The target is a DUF424 domain-containing protein from Candidatus Woesearchaeota, possibly just one domain of it.

Target sequence: MKMIVKTHKTHDGRRVIAVCDSEILGKKFEDKGMQLDLSCSFYKGDEKTDEELLEELKRPGSVNIVGEKSIKFFVERGLIDKNSVIRIKNVPHAQCVLMG

Starting design: QWKRVQFSKEILEIVLRIPGRPHVSPRELDRIIAEIAKESKKSGNKKAAKLLRQFLLEYLAIQQDQ

The starting design is a 66-residue minibinder with a short N-terminal strand followed by helices. It has no reliably predicted way of sitting on the target. All structures and outcomes here are computed, and none has been checked by experiment.

## Design 1: A48Y+L51E

With A48Y+L51E, the design is about as good a predicted binder as the start. Both sites lie in the binder's third helix. E51 forms a salt bridge with target R14 and rests against target M99, while Y48 finds no lasting partner. These contacts bring no clear gain, and the start remains the running best.

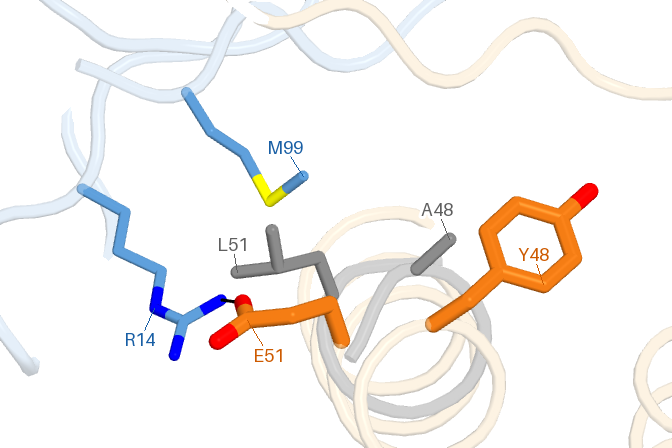
L51E+A48Y near target R14 and M99, with old side chains in gray, new ones in orange and target residues in blue. Here and below, any dashes link polar atoms that lie close in one sampled model; the text follows the consensus of the predictions, so the two can differ.

## Design 2: K3Q

K3Q leaves predicted binding essentially unchanged. It removes a positive charge from the binder's strand, but the placement is uncertain with either residue.

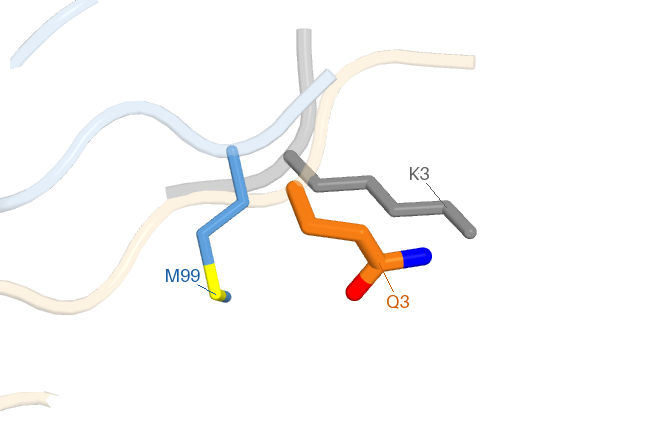
K3Q beside target M99.

## Design 3: F7S

F7S makes a poorer predicted binder. The loop after the binder's strand loses an aromatic ring, and with it nonpolar surface, though neither version docks reliably enough to reveal a cause.

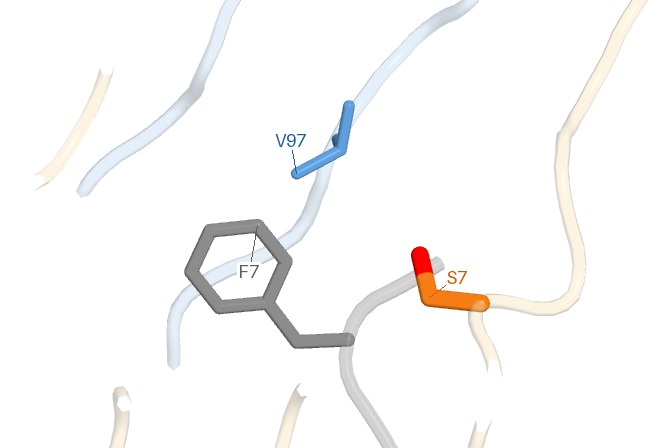
F7S near target V97, with the old binder overlaid on the new pose.

## Design 4: V5L+K9D+E13G+Q54R

The combination V5L+K9D+E13G+Q54R is a poorer predicted binder. It alters the binder's strand and its first and third helices, and the placement stays unresolved. Glycine may loosen the first helix, but the four effects cannot be separated.

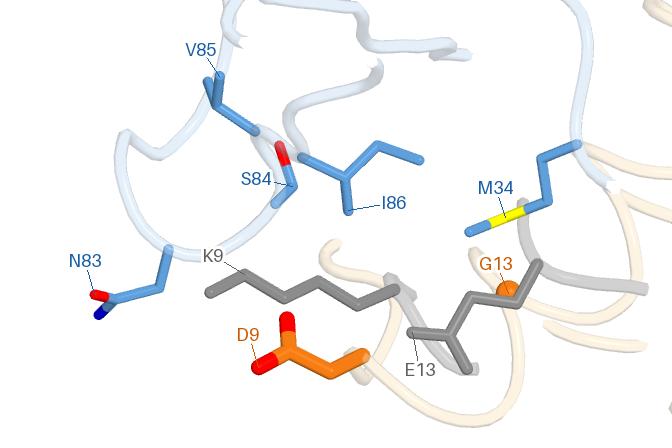
K9D+E13G with target M34, N83, S84, V85 and I86.

## Design 5: K9V

K9V also gives a poorer predicted binder. Valine suits a helix less well than lysine, which may matter in the binder's first helix, but there are no dependable contacts to compare.

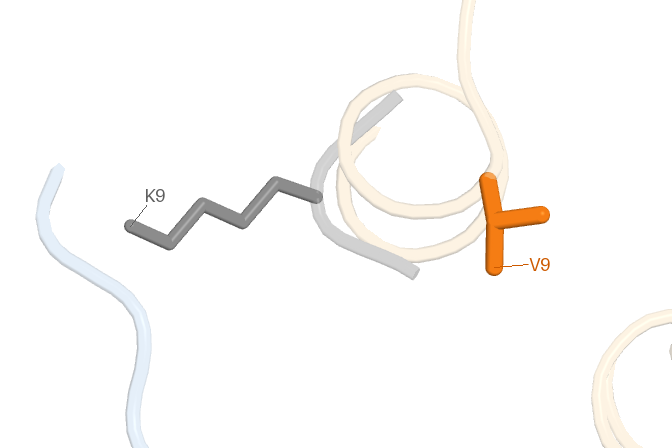
K9V, with the old binder overlaid on the new pose and no target residue near enough to draw.

## Design 6: A48Y+L52V+F55G+Y59F

A48Y+L52V+F55G+Y59F yields a better predicted binder and becomes the running best. The design now has a defined placement, with binder F59 against target F42, a natural pairing of nonpolar rings. Elsewhere in the third helix, G55 grazes target S62, and Y48 and V52 make no consistent contact. Removing the bulky F55 may let the helix approach the target, but no mutation can take sole credit.

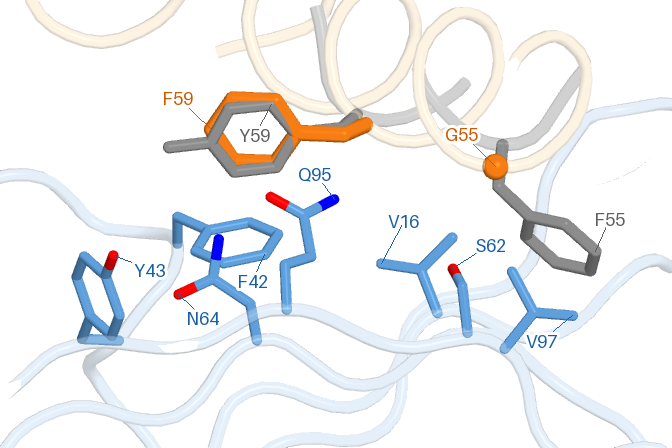
Y59F+F55G among target V16, F42, Y43, S62, N64, Q95 and V97.

## Design 7: F7L+D65S

Adding F7L+D65S produces a poorer predicted binder, and the placement becomes uncertain again. Binder F7 lies against target Q95 in the running best and shares a backbone hydrogen bond with it, whereas D65 only brushes target H11. Together with F7S, this suggests that the ring matters, although D65S may contribute.

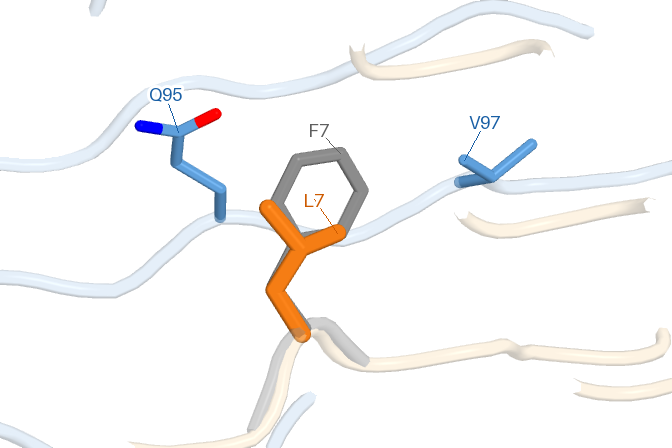
F7L beside target Q95 and V97.

## Design 8: E58D

E58D is a much better predicted binder and takes over as the running best. In the binder's third helix, either acid rests against target T10 and R14 and forms a salt bridge with R14. Aspartate is one carbon shorter and may hold that pairing with less freedom to move. Binder W2 also gains a hydrogen bond to the backbone of target L57, but the contacts do not explain so large a gain.

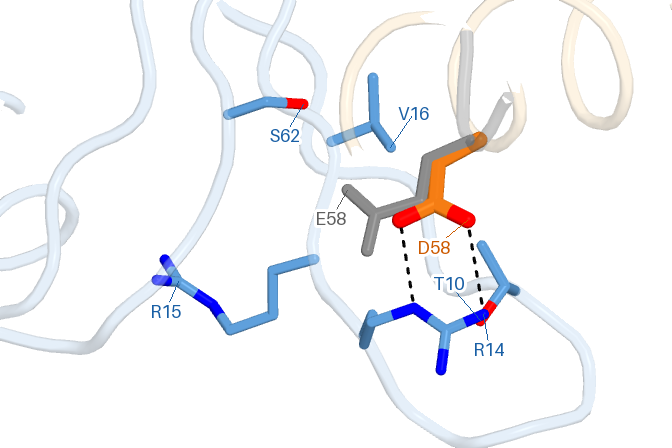
E58D with target T10, R14, R15, V16 and S62.

## Design 9: K3E+K9I+L16Y+Q54N

K3E+K9I+L16Y+Q54N results in a much poorer predicted binder. In the binder's first helix, L16 sits among target M34, I86, I88 and H93. Y16 hydrogen-bonds to target N64 and H93 but gives up the three greasy neighbours, probably a costly trade. Binder E3 and I9 lose hydrogen bonds to the backbones of target M99 and N83, respectively, and N54 scarcely reaches target R14. The damage may well be shared.

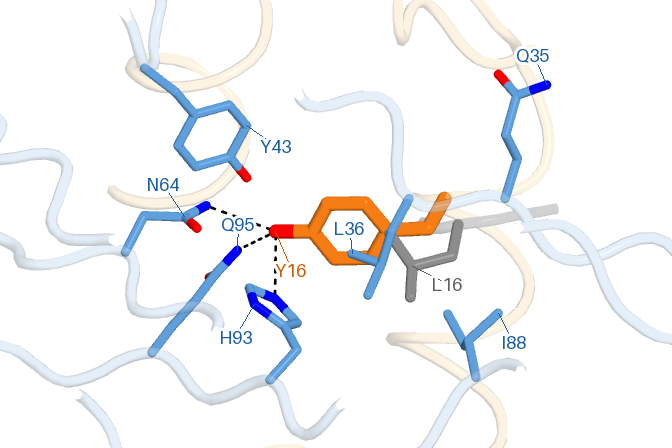
L16Y among target Q35, L36, Y43, N64, I88, H93 and Q95.

## Design 10: K9R

K9R is neither a better nor a poorer predicted binder to any clear degree, so the running best stands. Arginine keeps lysine's contacts with target S84 and I86 and moves the hydrogen bond from the backbone of target N83 to that of V85. Either long, basic side chain seems to serve. Binder W2 loses its bond to target L57 without evident cost, so that bond alone is unlikely to explain the gain from E58D.

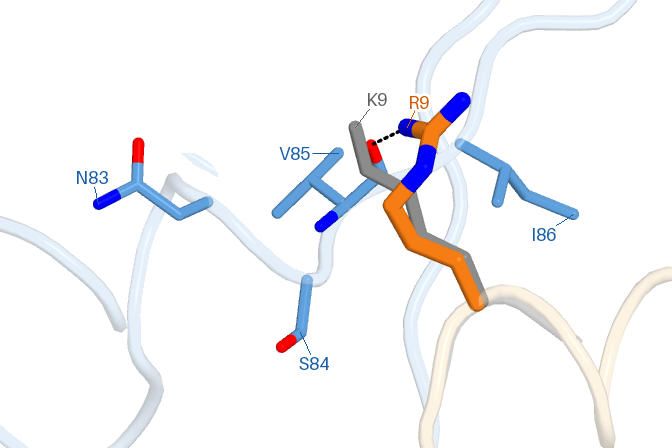
K9R beside target N83, S84, V85 and I86.

## Design 11: L12P

A much poorer predicted binder comes from L12P. Binder L12 nestles against target I86, H93 and A94, and with proline the design no longer docks reliably. Proline lacks the backbone NH that a helix needs, so it probably distorts the first helix as well as removing leucine's packing.

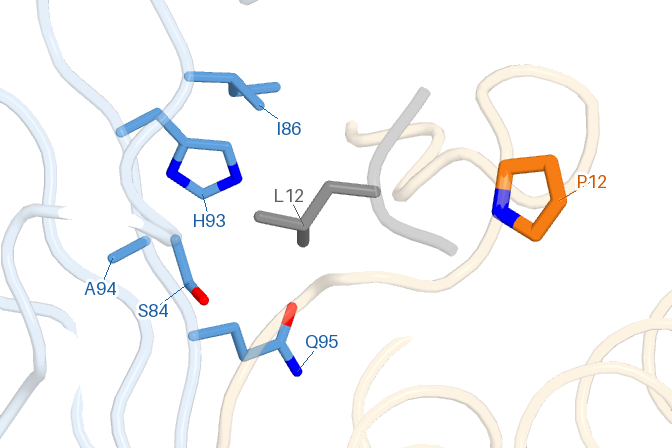
L12P overlaid on the earlier design's pose, with target S84, I86, H93, A94 and Q95.

## Design 12: K3V

K3V gives a poorer predicted binder. The binder's strand keeps its backbone hydrogen bond to target M99, but valine no longer lies against that residue as lysine does, and W2 loses its bond to target L57. Reach may matter more than charge here, which would fit the neutral result for K3Q, although that design lacks a reliable placement.

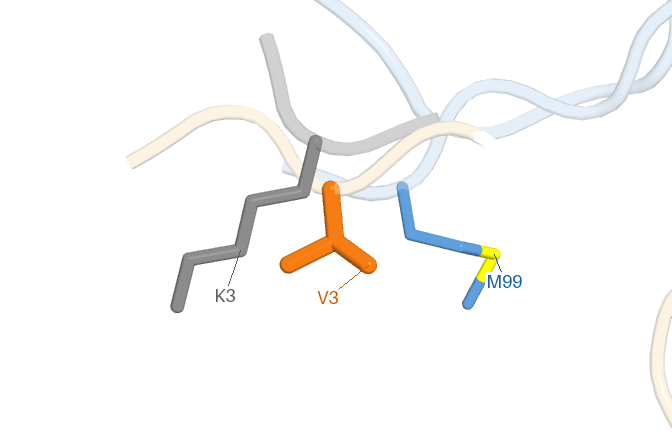
K3V beside target M99.

## Design 13: Q54D+I62E

With Q54D+I62E, the predicted binder is much poorer. Binder I62 fits among target H8, T10, V16 and F42. Glutamate loses T10 and puts a charge beside nonpolar V16 and F42, where shedding water is likely to be costly. Binder D54 still touches target R14 but forms no salt bridge. I62E is the likelier cause, though it is not tested alone.

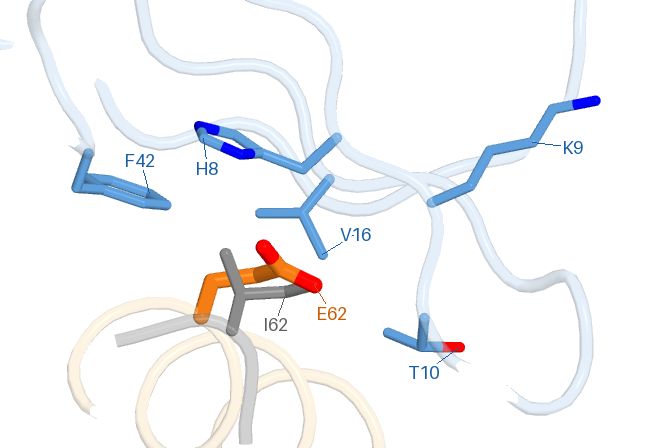
I62E among target H8, K9, T10, V16 and F42.

## Design 14: R21G+F59M

R21G+F59M is a poorer predicted binder. In a binder loop, glycine cannot supply R21's hydrogen bond to the backbone of target Q35. Binder M59 contacts target N64 and Q95 instead of F42, giving up the ring pairing. Either loss could outweigh the contacts gained elsewhere, such as binder W2 against target L98.

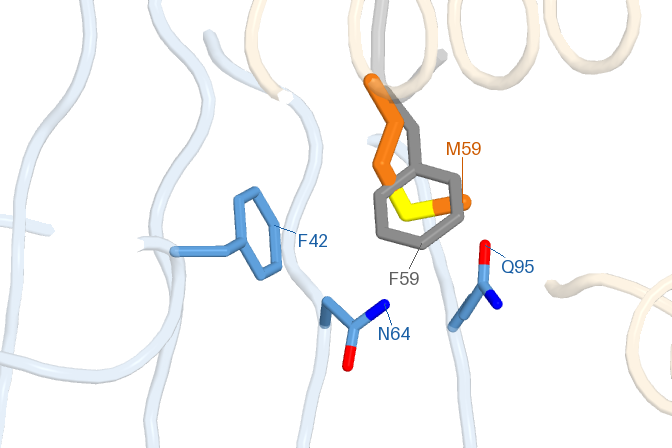
F59M with target F42, N64 and Q95.

## Design 15: L16V+I62V+Q63K+Q66R

The design carrying L16V+I62V+Q63K+Q66R is a poorer predicted binder. Binder V16 keeps target M34, I86 and I88 but loses H93, while V62 keeps all of isoleucine's neighbours. At the binder's C-terminal end, K63 leaves target F42 and R66 loses the hydrogen bond to target S41. Several small losses may add up.

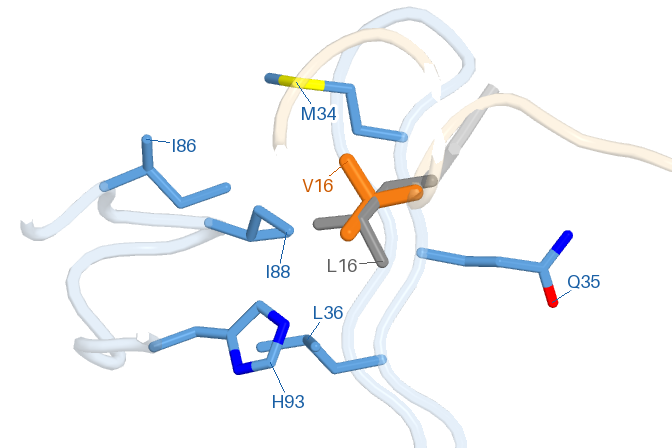
L16V among target M34, Q35, L36, I86, I88 and H93.

## Design 16: R4V+G20A

R4V+G20A makes a better predicted binder and is the new running best. Binder R4 touches target L79 and hydrogen-bonds to the backbone of target G78 and L79. Valine trades those bonds for nonpolar contact with target C96 and L98 while keeping L79, and its branched shape suits a strand. Binder F7 also gains target C96 and V97, while the third helix loses some packing. A20, in a loop, only skims target D37 and C40, so R4V is the more plausible driver, though this is not isolated.

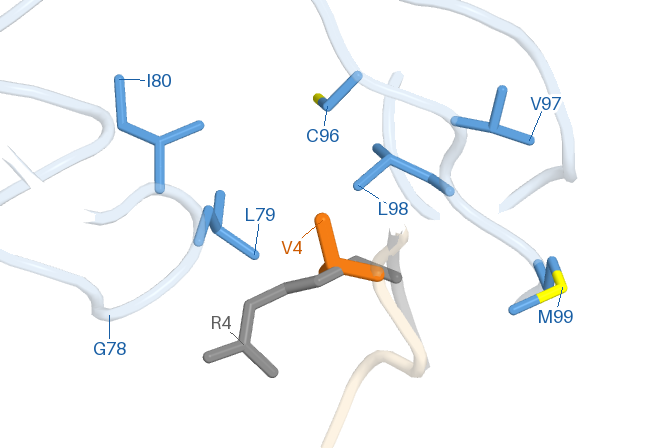
R4V with target G78, L79, I80, C96, V97, L98 and M99.

## Design 17: V5L+Q63M

V5L+Q63M turns out a poorer predicted binder. Binder L5 keeps valine's backbone hydrogen bond with target V97 and its contact with target M99, while M63 settles against target C40 and F42. Binder L51 loses target V97, perhaps because the larger leucine crowds it, but the contacts give no clear explanation.

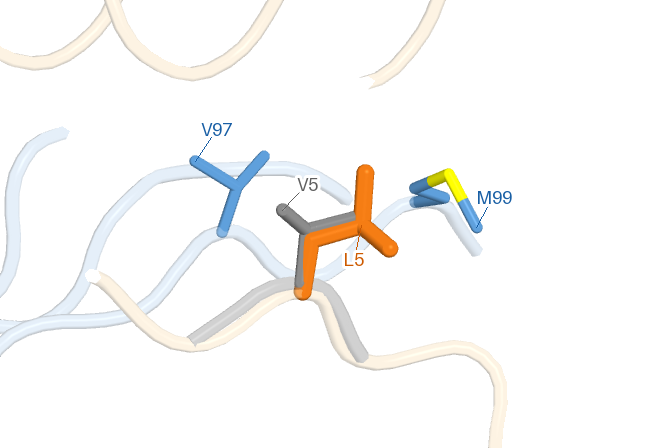
V5L beside target V97 and M99.

## The final design

Design 16 is the best overall, carrying R4V+G20A+A48Y+L52V+F55G+E58D+Y59F. It is a much better predicted binder than the start, with a confidently modelled interface.

Final sequence: QWKVVQFSKEILEIVLRIPARPHVSPRELDRIIAEIAKESKKSGNKKYAKLVRQGLLDFLAIQQDQ

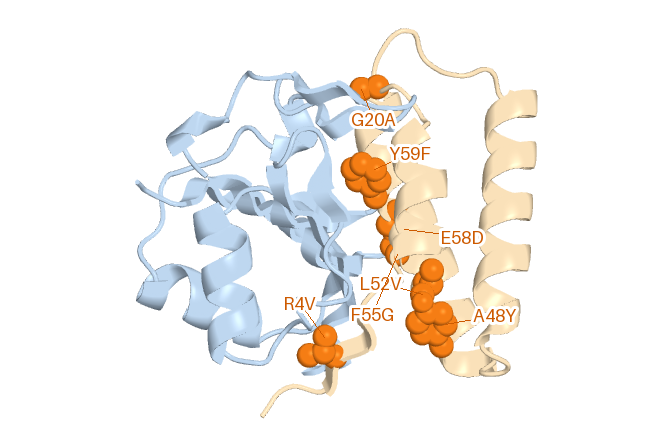
The final complex, with the target in pale blue, the binder in pale orange and side chains that differ from the start as orange spheres.

The predictions favor a binder that pairs with the target's C-terminal strand, through backbone hydrogen bonds from binder positions 3, 5 and 7 to target M99, V97 and Q95. They favor a long side chain at 3, valines at 4 and 5, and phenylalanine at 7. Binder W2 and V4 cover nonpolar target L79 and L98.

In the binder's first helix, the favored residues are leucines at 12 and 16, over the patch around target I86 and H93, and lysine or arginine at 9 to reach the target's backbone. In the third helix, they are aspartate at 58 for target R14, phenylalanine at 59 for target F42, and isoleucine at 62 beside target V16 and F42.

The predictions argue against proline in the first helix, valine at binder position 3 or 9, and losing the ring at 7. On evidence from combined mutations only, they also disfavor a charge at 62, tyrosine or valine at 16, and methionine at 59.